# A nanobody against an NlpC/P60 domain protein, side chain by side chain

The starting design was a 125-residue nanobody, modelled against helical and strand surfaces of an NlpC/P60 domain-containing protein from Candidatus Magasanikbacteria. All structures and binding outcomes here came from structure prediction, and none was measured experimentally.

Target sequence: MSTLSQPALDVIYAYETLTFGSTEVMCPYVNNKRQKVRGALRALIGKGSPEEIEEEATILALRKHIDLRKADPEMLKTFLVDNNLGIDCSGFVYHVLDAEMKATKGISLKKVLSFPLASSPIRRLLTKLRPVENTNVKTLAHEKNSSTVSLSDIAAGDFITMNGSKKVGNPDHVLLVASVDGNTVSLVHSFKLPKDGKYNHGIKHCSVTISNPTKSLSEQKWDDEEILAAVKDADVVEMRRLGM

Starting nanobody: QVQLVESGGGLVQTGGSLRLSCAASGRTDSIYTMGWFRQAPGKEREFVSSIIWLFNIKFYANSVKGRFTISRDNAKNTVYLQMNSLKAEDTAVYYCAASKNTKYDLTEESDYDYWGQGTQVTVSS

Here is the predicted structure of the unmutated complex.
């Protein structure tokens, strides 16, 4: 059995239990398709840590004369979603992998990621000053940052990248491998599925059973048909592992 | 506020198999780990197996590794203990337990917040 470290699991739990007073709420998904504001706080662009999102939500609520510590979970979730406070898929994977790398290797994720999609060498250096803000699914899928993994060799900390969309215009997406038990792969990600509606999106869990490792990911046994539909819609779907 | 109901206990011969079930109900959204303990007559209750629910991460006592398998069914809020190659020393009351604690390696009774009533397993030669 392969599993994420306790510090990495703690980051996942912290996103599932954003805390305001004694009340907890799951962090919503945010689809941040563009860079609206240069220099914006990470929490405002879907890249914040659990603590940064909690802090920004508290500040915004105070400006609106709302005390989030007195809100019930439904009101908290509505407030976060309506104010675009949440975590996008690559920001979530970034923060979890950063904790995993620190726990297992003693090194931060920013020291192993490159930003080869930057327009110049000077721009590439500057983007490295704000690494999570500049990490997207294409960054994680880039050959300078990761390599493909055979479906017979999957380990915790590997991730599935989904780039492009054949029909429905789905965003690029990434799912993190939390554990592997035999041929059952447990996955965690930040996403919005059709069944979630407006307010029930956020941290999601699913599994895929690798029935034949010589076949594609879309041909394996998934326990969630909406995630499988997204896998089938993507132009490129790969199991990948960070390079060292 | 969490109720745990065990089932599947009974009498079995040495070398046989049993499957225990534990159905969870109530406010289960705060439960991160479910596990099995057992108590033989005249002995302290001991850890058997646990599963971190959301991540399918499994732990076993050394005495049951390779013979017992813990698993889950998310749709039914149920955890299972498949017990194979049963021995006389496996005779005990088996208890389902649940914990709000998010840490690994929850092997002590004090790590668990909710307990079932127990189900008897008797292994005869």
């Amino acid at each position: 059995m392969s599993t994420l470290s306790q510090p990495a699991l703690d980051v996942i739990y912290a996103y599932e239990t954003l805390t305001f007073g004694s009340t907890e709420v799951m962090c919503p998904y945010v689809n941040n398709k563009r860079q609206k504001v240069r220099g914006a706080l990470r929490a405002l662009i879907g890249k914040g840590s659990p603590e940064e999102i909690e802090e920004e939500a508290t500040i915004l609520a105070l400006r609106k004369h709302i005390d989030l510590r007195k809100a019930d979970p439904e009101m908290l979730k509505t407030f976060l979603v309506d104010n675009n406070l949440g975590i996008d898929c690559s920001g979530f994977v970034y923060h979890v992998l950063d904790a995993e790398m620190k726990a297992t290797k003693g090194i931060s994720l920013k020291k192993v990621l490159s930003f080869p999609l930057a327009s110049s060498p000077i721009r590439r250096l500057l983007t490295k000053l704000r690494p999570v803000e500049n990490t997207n699914v294409k960054t994680l899928a880039h050959e300078k940052n990761s390599s493909t993994v055979s479906l017979s060799d999957i380990a915790a900390g590997d991730f599935i990248t989904m780039n492009g969309s054949k029909k429905v215009g789905n965003p690029d997406h990434v799912l993190l491998v939390a554990s592997v038990d035999g041929n059952t792969v447990s996955l965690v990600h930040s996403f919005k599925l059709p069944k979630d509606g407006k307010y029930n999106h956020g941290i999601k869990h699913c599994s895929v059973t690798i029935s034949n490792p010589t076949k594609s990911l879309s041909e394996q046994k998934w326990d969630d048909e909406e995630i499988l539909a997204a896998v089938k819609d993507a132009d490129v779907v790969e199991m990948r592992r960070l390079g060292m | 506020q969490v109720q745990l109901v065990e089932s599947g206990g009974g009498l079995v011969q040495t070398g046989g198999s049993l499957r225990l079930s534990c159905a969870a109900s109530g406010r289960t959204d705060s439960i991160y780990t479910m596990g099995w303990f057992r108590q033989a007559p005249g002995k302290e209750r001991e850890f058997v197996s646990s599963i971190i629910w959301l991540f399918n991460i499994k732990f076993y006592a050394n005495s049951v590794k390779g013979r017992f398998t813990i698993s889950r069914d998310n749709a039914k809020n149920t955890v299972y203990l498949q017990m194979n190659s049963l021995k006389a020393e496996d005779t005990a009351v088996y208890y389902c337990a649940a914990s709000k604690n998010t840490k690994y390696d929850l092997t002590e009774e004090s790590d668990y917040d909710y307990w079932g009533q127990g189900t008897q397993v008797t292994v005869s030669s």

Residues are numbered sequentially along each chain, not by an antibody scheme. The nanobody's CDR2 reached the target's strands, with Phe55 lying between them and an N-terminal helix. CDR3 ran along that helix and the loop before it, while Tyr32 of CDR1 leaned on target Tyr13. Each mutant was built on, and compared with, the best design so far, called the template.

## CDR2 between helix and strands

Histidine in place of Phe55 was predicted to destabilize the complex severely. The phenyl ring had nestled among target Leu9, Ile12, Tyr13, Ala178 and His205, with the backbone hydrogen-bonded to Ser179. The mutant could not be placed reliably, suggesting that a polar ring suited this largely hydrophobic pocket poorly.

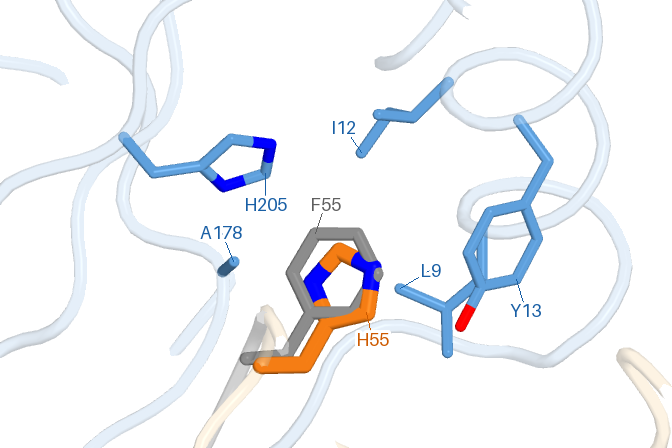
Histidine (orange) replacing Phe55 (gray), overlaid on the template's pose, with target Leu9, Ile12, Tyr13, Ala178 and His205 in blue. Here and below, any dashes link polar atoms that lie close in one sampled model; the description keeps to bonds found in a majority of the models.

With isoleucine in place of Lys58, predicted binding was much weaker. Lysine had rested against target Met1 and formed a salt bridge with Asp181. Isoleucine cannot pair with a carboxylate, which may explain why no dependable binding mode emerged.

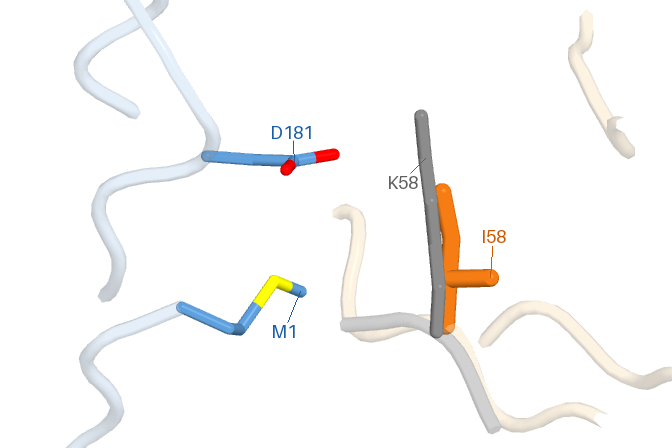
Isoleucine replacing Lys58, with target Met1 and Asp181.

## CDR3 along the helix

Asparagine in place of Thr102 left the ranking essentially unchanged. Both small polar residues touched target Tyr13 and hydrogen-bonded to Gln6 through the backbone. Threonine stayed in the template.

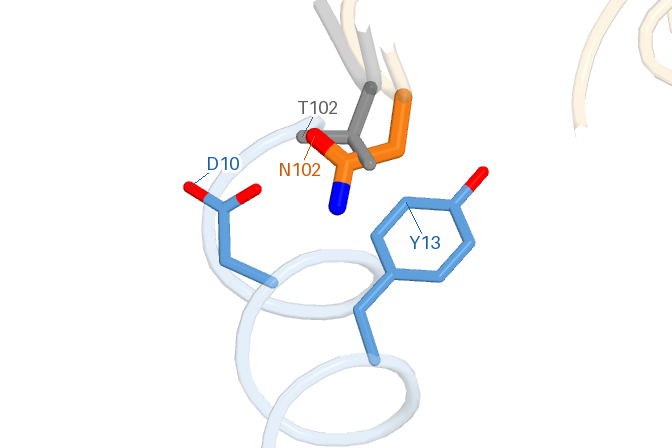
Asparagine replacing Thr102, with target Asp10 and Tyr13.

Histidine in place of Lys103 ranked far lower. Lysine had only grazed target Gln6, so its contacts did not explain why the mutant's placement became uncertain. Losing a positive charge near target Asp10 was one possibility.

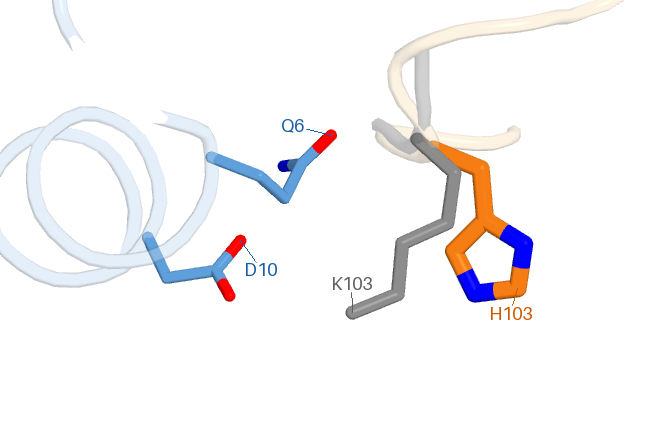
Histidine replacing Lys103, overlaid on the template's pose, with target Gln6 and Asp10.

Leucine in place of Tyr104 was predicted to strengthen binding, and this mutant became the template. Tyrosine's hydrogen bonds to target Thr3 and the Leu4 backbone disappeared, but leucine kept the backbone bond to Gln6 and the contacts with Gln6 and Leu9. A compact hydrophobic side chain apparently fitted well enough to outweigh the lost bonds.

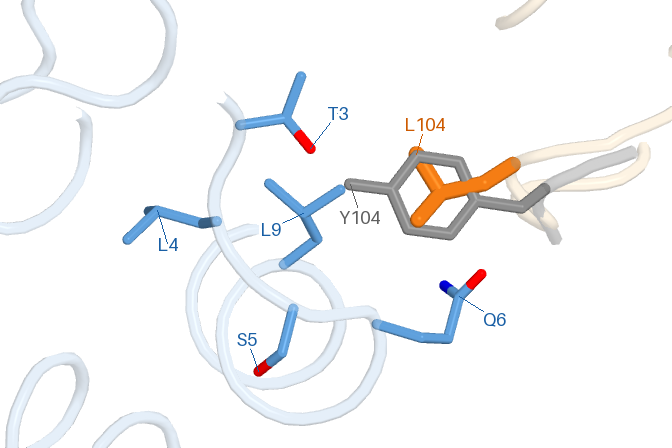
Leucine replacing Tyr104, with target Thr3, Leu4, Ser5, Gln6 and Leu9.

## The CDR2 tip and its CDR3 neighbors

Glutamine in place of Leu54, together with arginine in place of Leu104, was predicted to weaken binding sharply. The leucines had contacted target His205 and the Gln6–Leu9 patch, respectively, and the mutant had no trustworthy pose. A charge beside Leu9 could have been costly, but the two effects could not be separated.

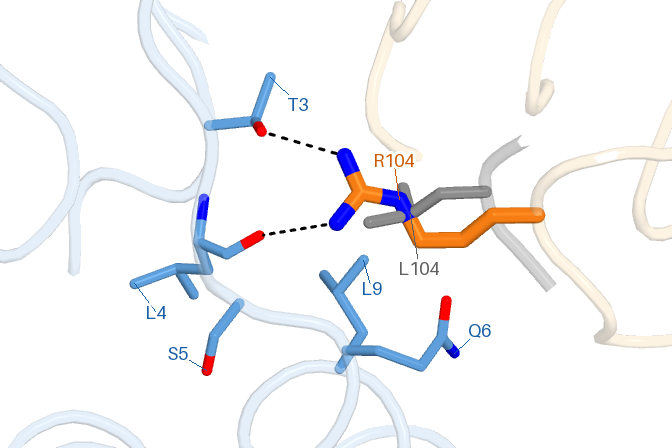
Arginine replacing Leu104, with target Thr3, Leu4, Ser5, Gln6 and Leu9.

Serine in place of Phe55 ranked far below the template. Here phenylalanine occupied the same pocket as before, with backbone bonds to target Ser179 and Ser186. The mutant found no convincing placement, probably because serine is too small and polar to fill that space.

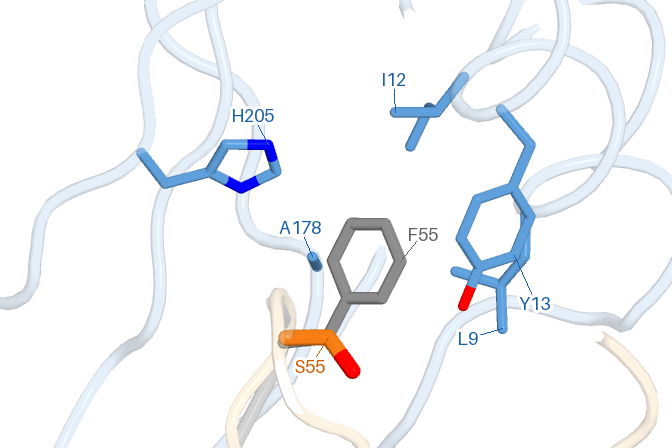
Serine replacing Phe55, overlaid on the template's pose, with target Leu9, Ile12, Tyr13, Ala178 and His205.

Arginine in place of Leu54, combined with asparagine in place of Asp105, was predicted to stabilize the complex, and both substitutions were carried forward. Arginine kept leucine's contact with target His205 and also reached Glu16, lying against it and forming a salt bridge. Position 105 in CDR3 had no consistent target contact before or after. The new charge pair was the likelier cause, though neither substitution was tested alone.

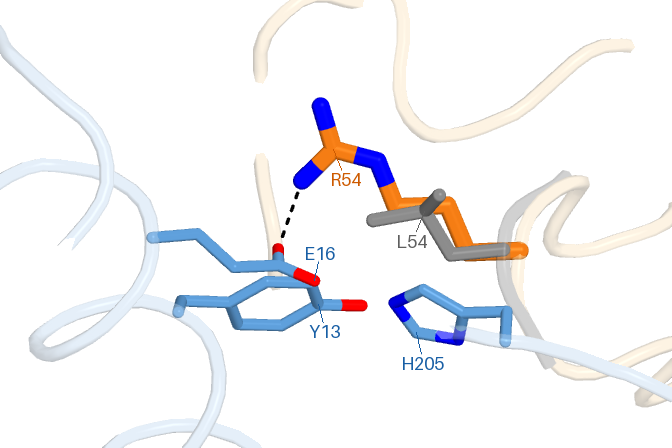
Arginine replacing Leu54, with target Tyr13, Glu16 and His205.

With glutamine in place of Phe55 and tyrosine in place of Leu104, predicted binding was far weaker. The phenyl ring left its pocket, the leucine left target Gln6 and Leu9, and the docking became unreliable. Since the starting design had accommodated Tyr104, suspicion fell mainly on the polar glutamine, although both may have contributed.

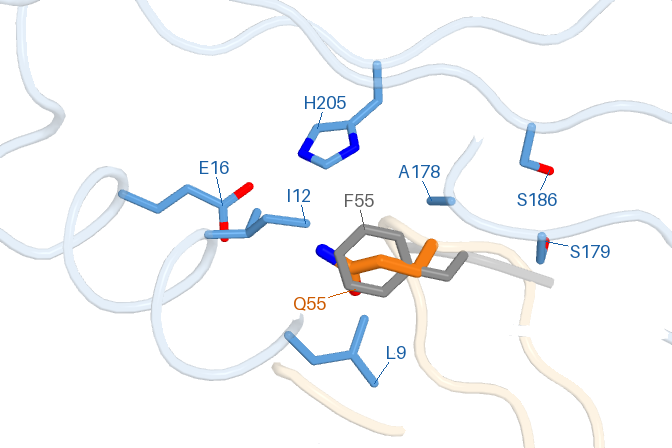
Glutamine replacing Phe55, with target Leu9, Ile12, Glu16, Ala178, Ser179, Ser186 and His205.

Serine in place of Ile57 was predicted to destabilize the complex greatly. Isoleucine had sat against target Thr3 and Ser179, spanning the N-terminal loop and a strand. The mutant's position was left unresolved, suggesting that nonpolar bulk mattered even between these polar neighbors.

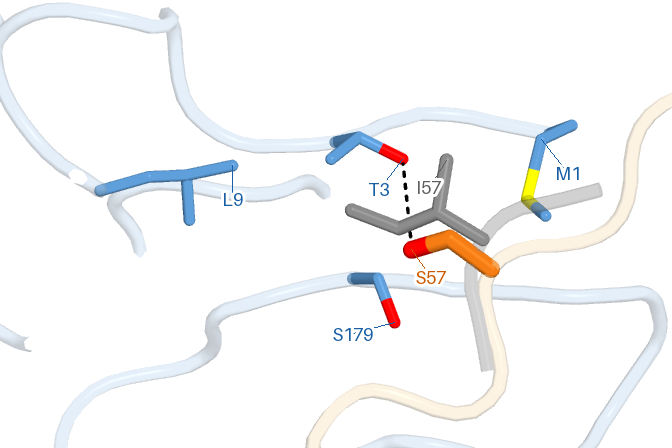
Serine replacing Ile57, with target Met1, Thr3, Leu9 and Ser179.

## CDR3 beside target Leu9 and Tyr13

Leucine in place of Thr102 ranked higher and became the new template. It retained the backbone bond to target Gln6 and the contact with Tyr13, and extended to Leu9. Since asparagine had made no difference here, added hydrophobic surface was a plausible reason.

The surrounding interface shifted too. The nanobody's Tyr32 and Asn56 gained hydrogen bonds to target Glu16 and Asp181, respectively. Arg54 stopped lying closely against Glu16 while keeping its salt bridge, and Phe55 lost contact with Tyr13.

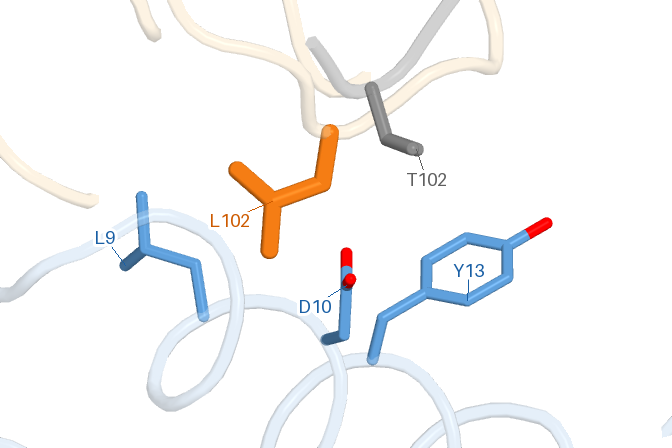
Leucine replacing Thr102, with target Leu9, Asp10 and Tyr13.

## The pocket and its CDR1 and CDR2 rim

Alanine in place of Asn56 was predicted to weaken binding. Asparagine had hydrogen-bonded to target Asp181, whereas alanine merely brushed Met1, Asp181 and Ser186. The loss of that hydrogen bond probably accounted for the drop.

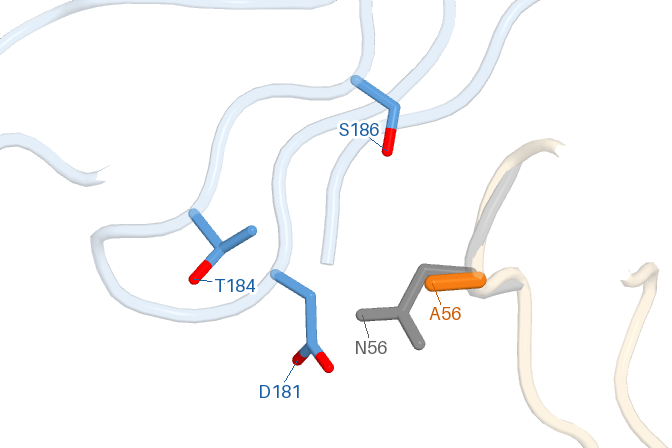
Alanine replacing Asn56, with target Asp181, Thr184 and Ser186.

Serine in place of Phe55, tried on this newer template, again ranked far lower. Without the ring against target Leu9, Ile12, Ala178 and His205, no reliable pose was found. The gains elsewhere apparently could not make up for a vacant pocket.

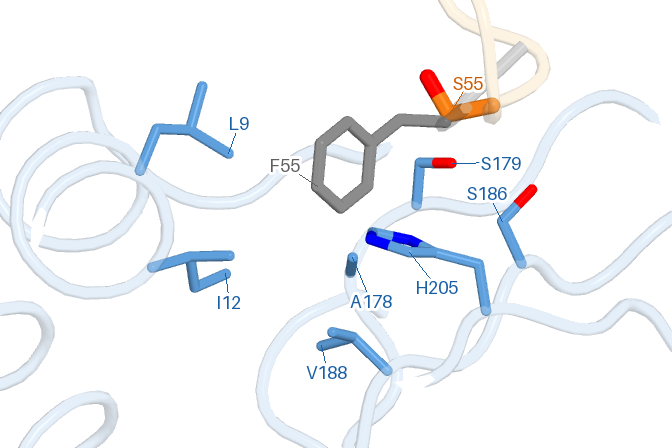
Serine replacing Phe55, overlaid on the template's pose, with target Leu9, Ile12, Ala178, Ser179, Ser186, Val188 and His205.

Threonine in place of Tyr32 gave weaker predicted binding. Tyrosine had lain against target Tyr13 and Glu16 and hydrogen-bonded to the latter. Threonine, seemingly too short for that role, only skimmed Tyr13, and the bond from Asn56 to target Asp181 also vanished.

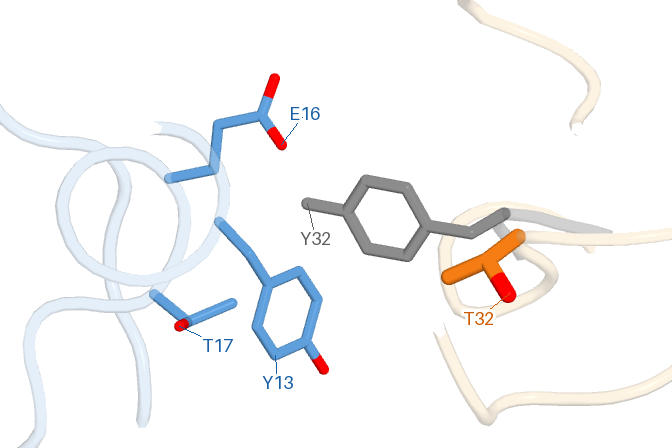
Threonine replacing Tyr32, with target Tyr13, Glu16 and Thr17.

Tryptophan in place of Phe55 was predicted to weaken binding substantially. It kept phenylalanine's pocket contacts and backbone bonds, added contacts with target Ser186 and Val188, and hydrogen-bonded to His205, while the nanobody's Lys58 lost touch with target Met1. These contacts did not explain so large a drop. The bigger ring may have crowded the pocket, and its extra contacts were no guarantee of a better design.

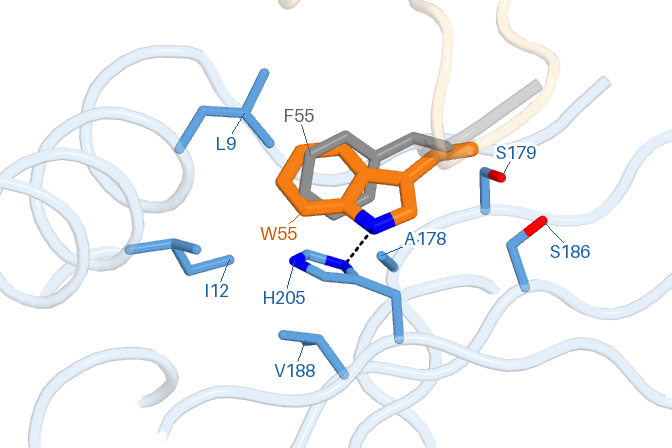
Tryptophan replacing Phe55, with target Leu9, Ile12, Ala178, Ser179, Ser186, Val188 and His205.

Aspartate in place of Tyr32 ranked much lower. Like threonine, it lost target Glu16 and scarcely reached Tyr13, and Asn56 again lost its bond to target Asp181. Arg54 gained closer contact with target Glu16 and a backbone bond to His205, and Ile57 reached target Leu9, without compensating. Repulsion between aspartate and Glu16 could explain why this mutant fell further than the threonine one.

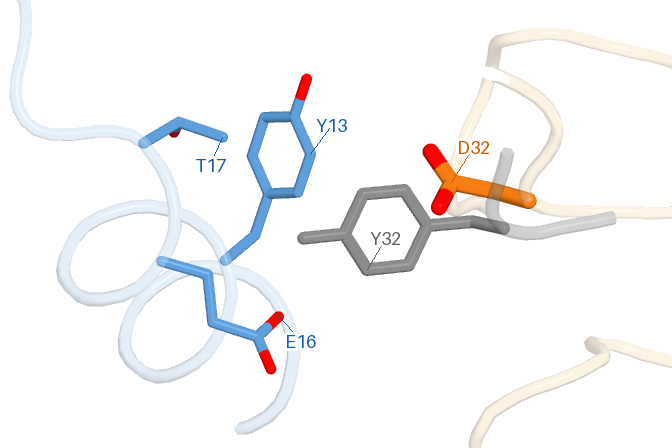
Aspartate replacing Tyr32, with target Tyr13, Glu16 and Thr17.

## The assembled interface

The best design carried arginine in place of Leu54, leucine in place of both Thr102 and Tyr104, and asparagine in place of Asp105. It ranked far above the starting design, with a confidently predicted interface in which Lys103 also formed a salt bridge with target Asp10.

Final nanobody: QVQLVESGGGLVQTGGSLRLSCAASGRTDSIYTMGWFRQAPGKEREFVSSIIWRFNIKFYANSVKGRFTISRDNAKNTVYLQMNSLKAEDTAVYYCAASKNLKLNLTEESDYDYWGQGTQVTVSS

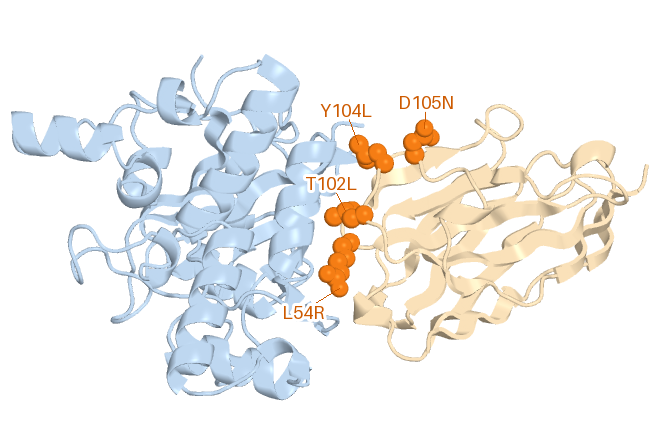
The final complex, with the target pale blue, the nanobody pale orange and side chains differing from the start as orange spheres.

The predictions favored a hydrophobic center. Phenylalanine at nanobody position 55 suited the pocket of target Leu9, Ile12, Ala178 and His205, where smaller, more polar and larger replacements all fared badly. Leucines at 102 and 104 covered target Leu9 while their backbones bonded to Gln6, and Ile57 supplied bulk against target Met1, Thr3 and Ser179.

Around that center, the predictions favored partners for the target's acidic residues: Tyr32 and probably Arg54 for Glu16, Asn56 and Lys58 for Asp181, and Lys103 for Asp10. They argued against replacing Phe55, giving up either lysine, shortening the side chains at 32, 56 or 57, and especially placing a negative charge at 32, near target Glu16.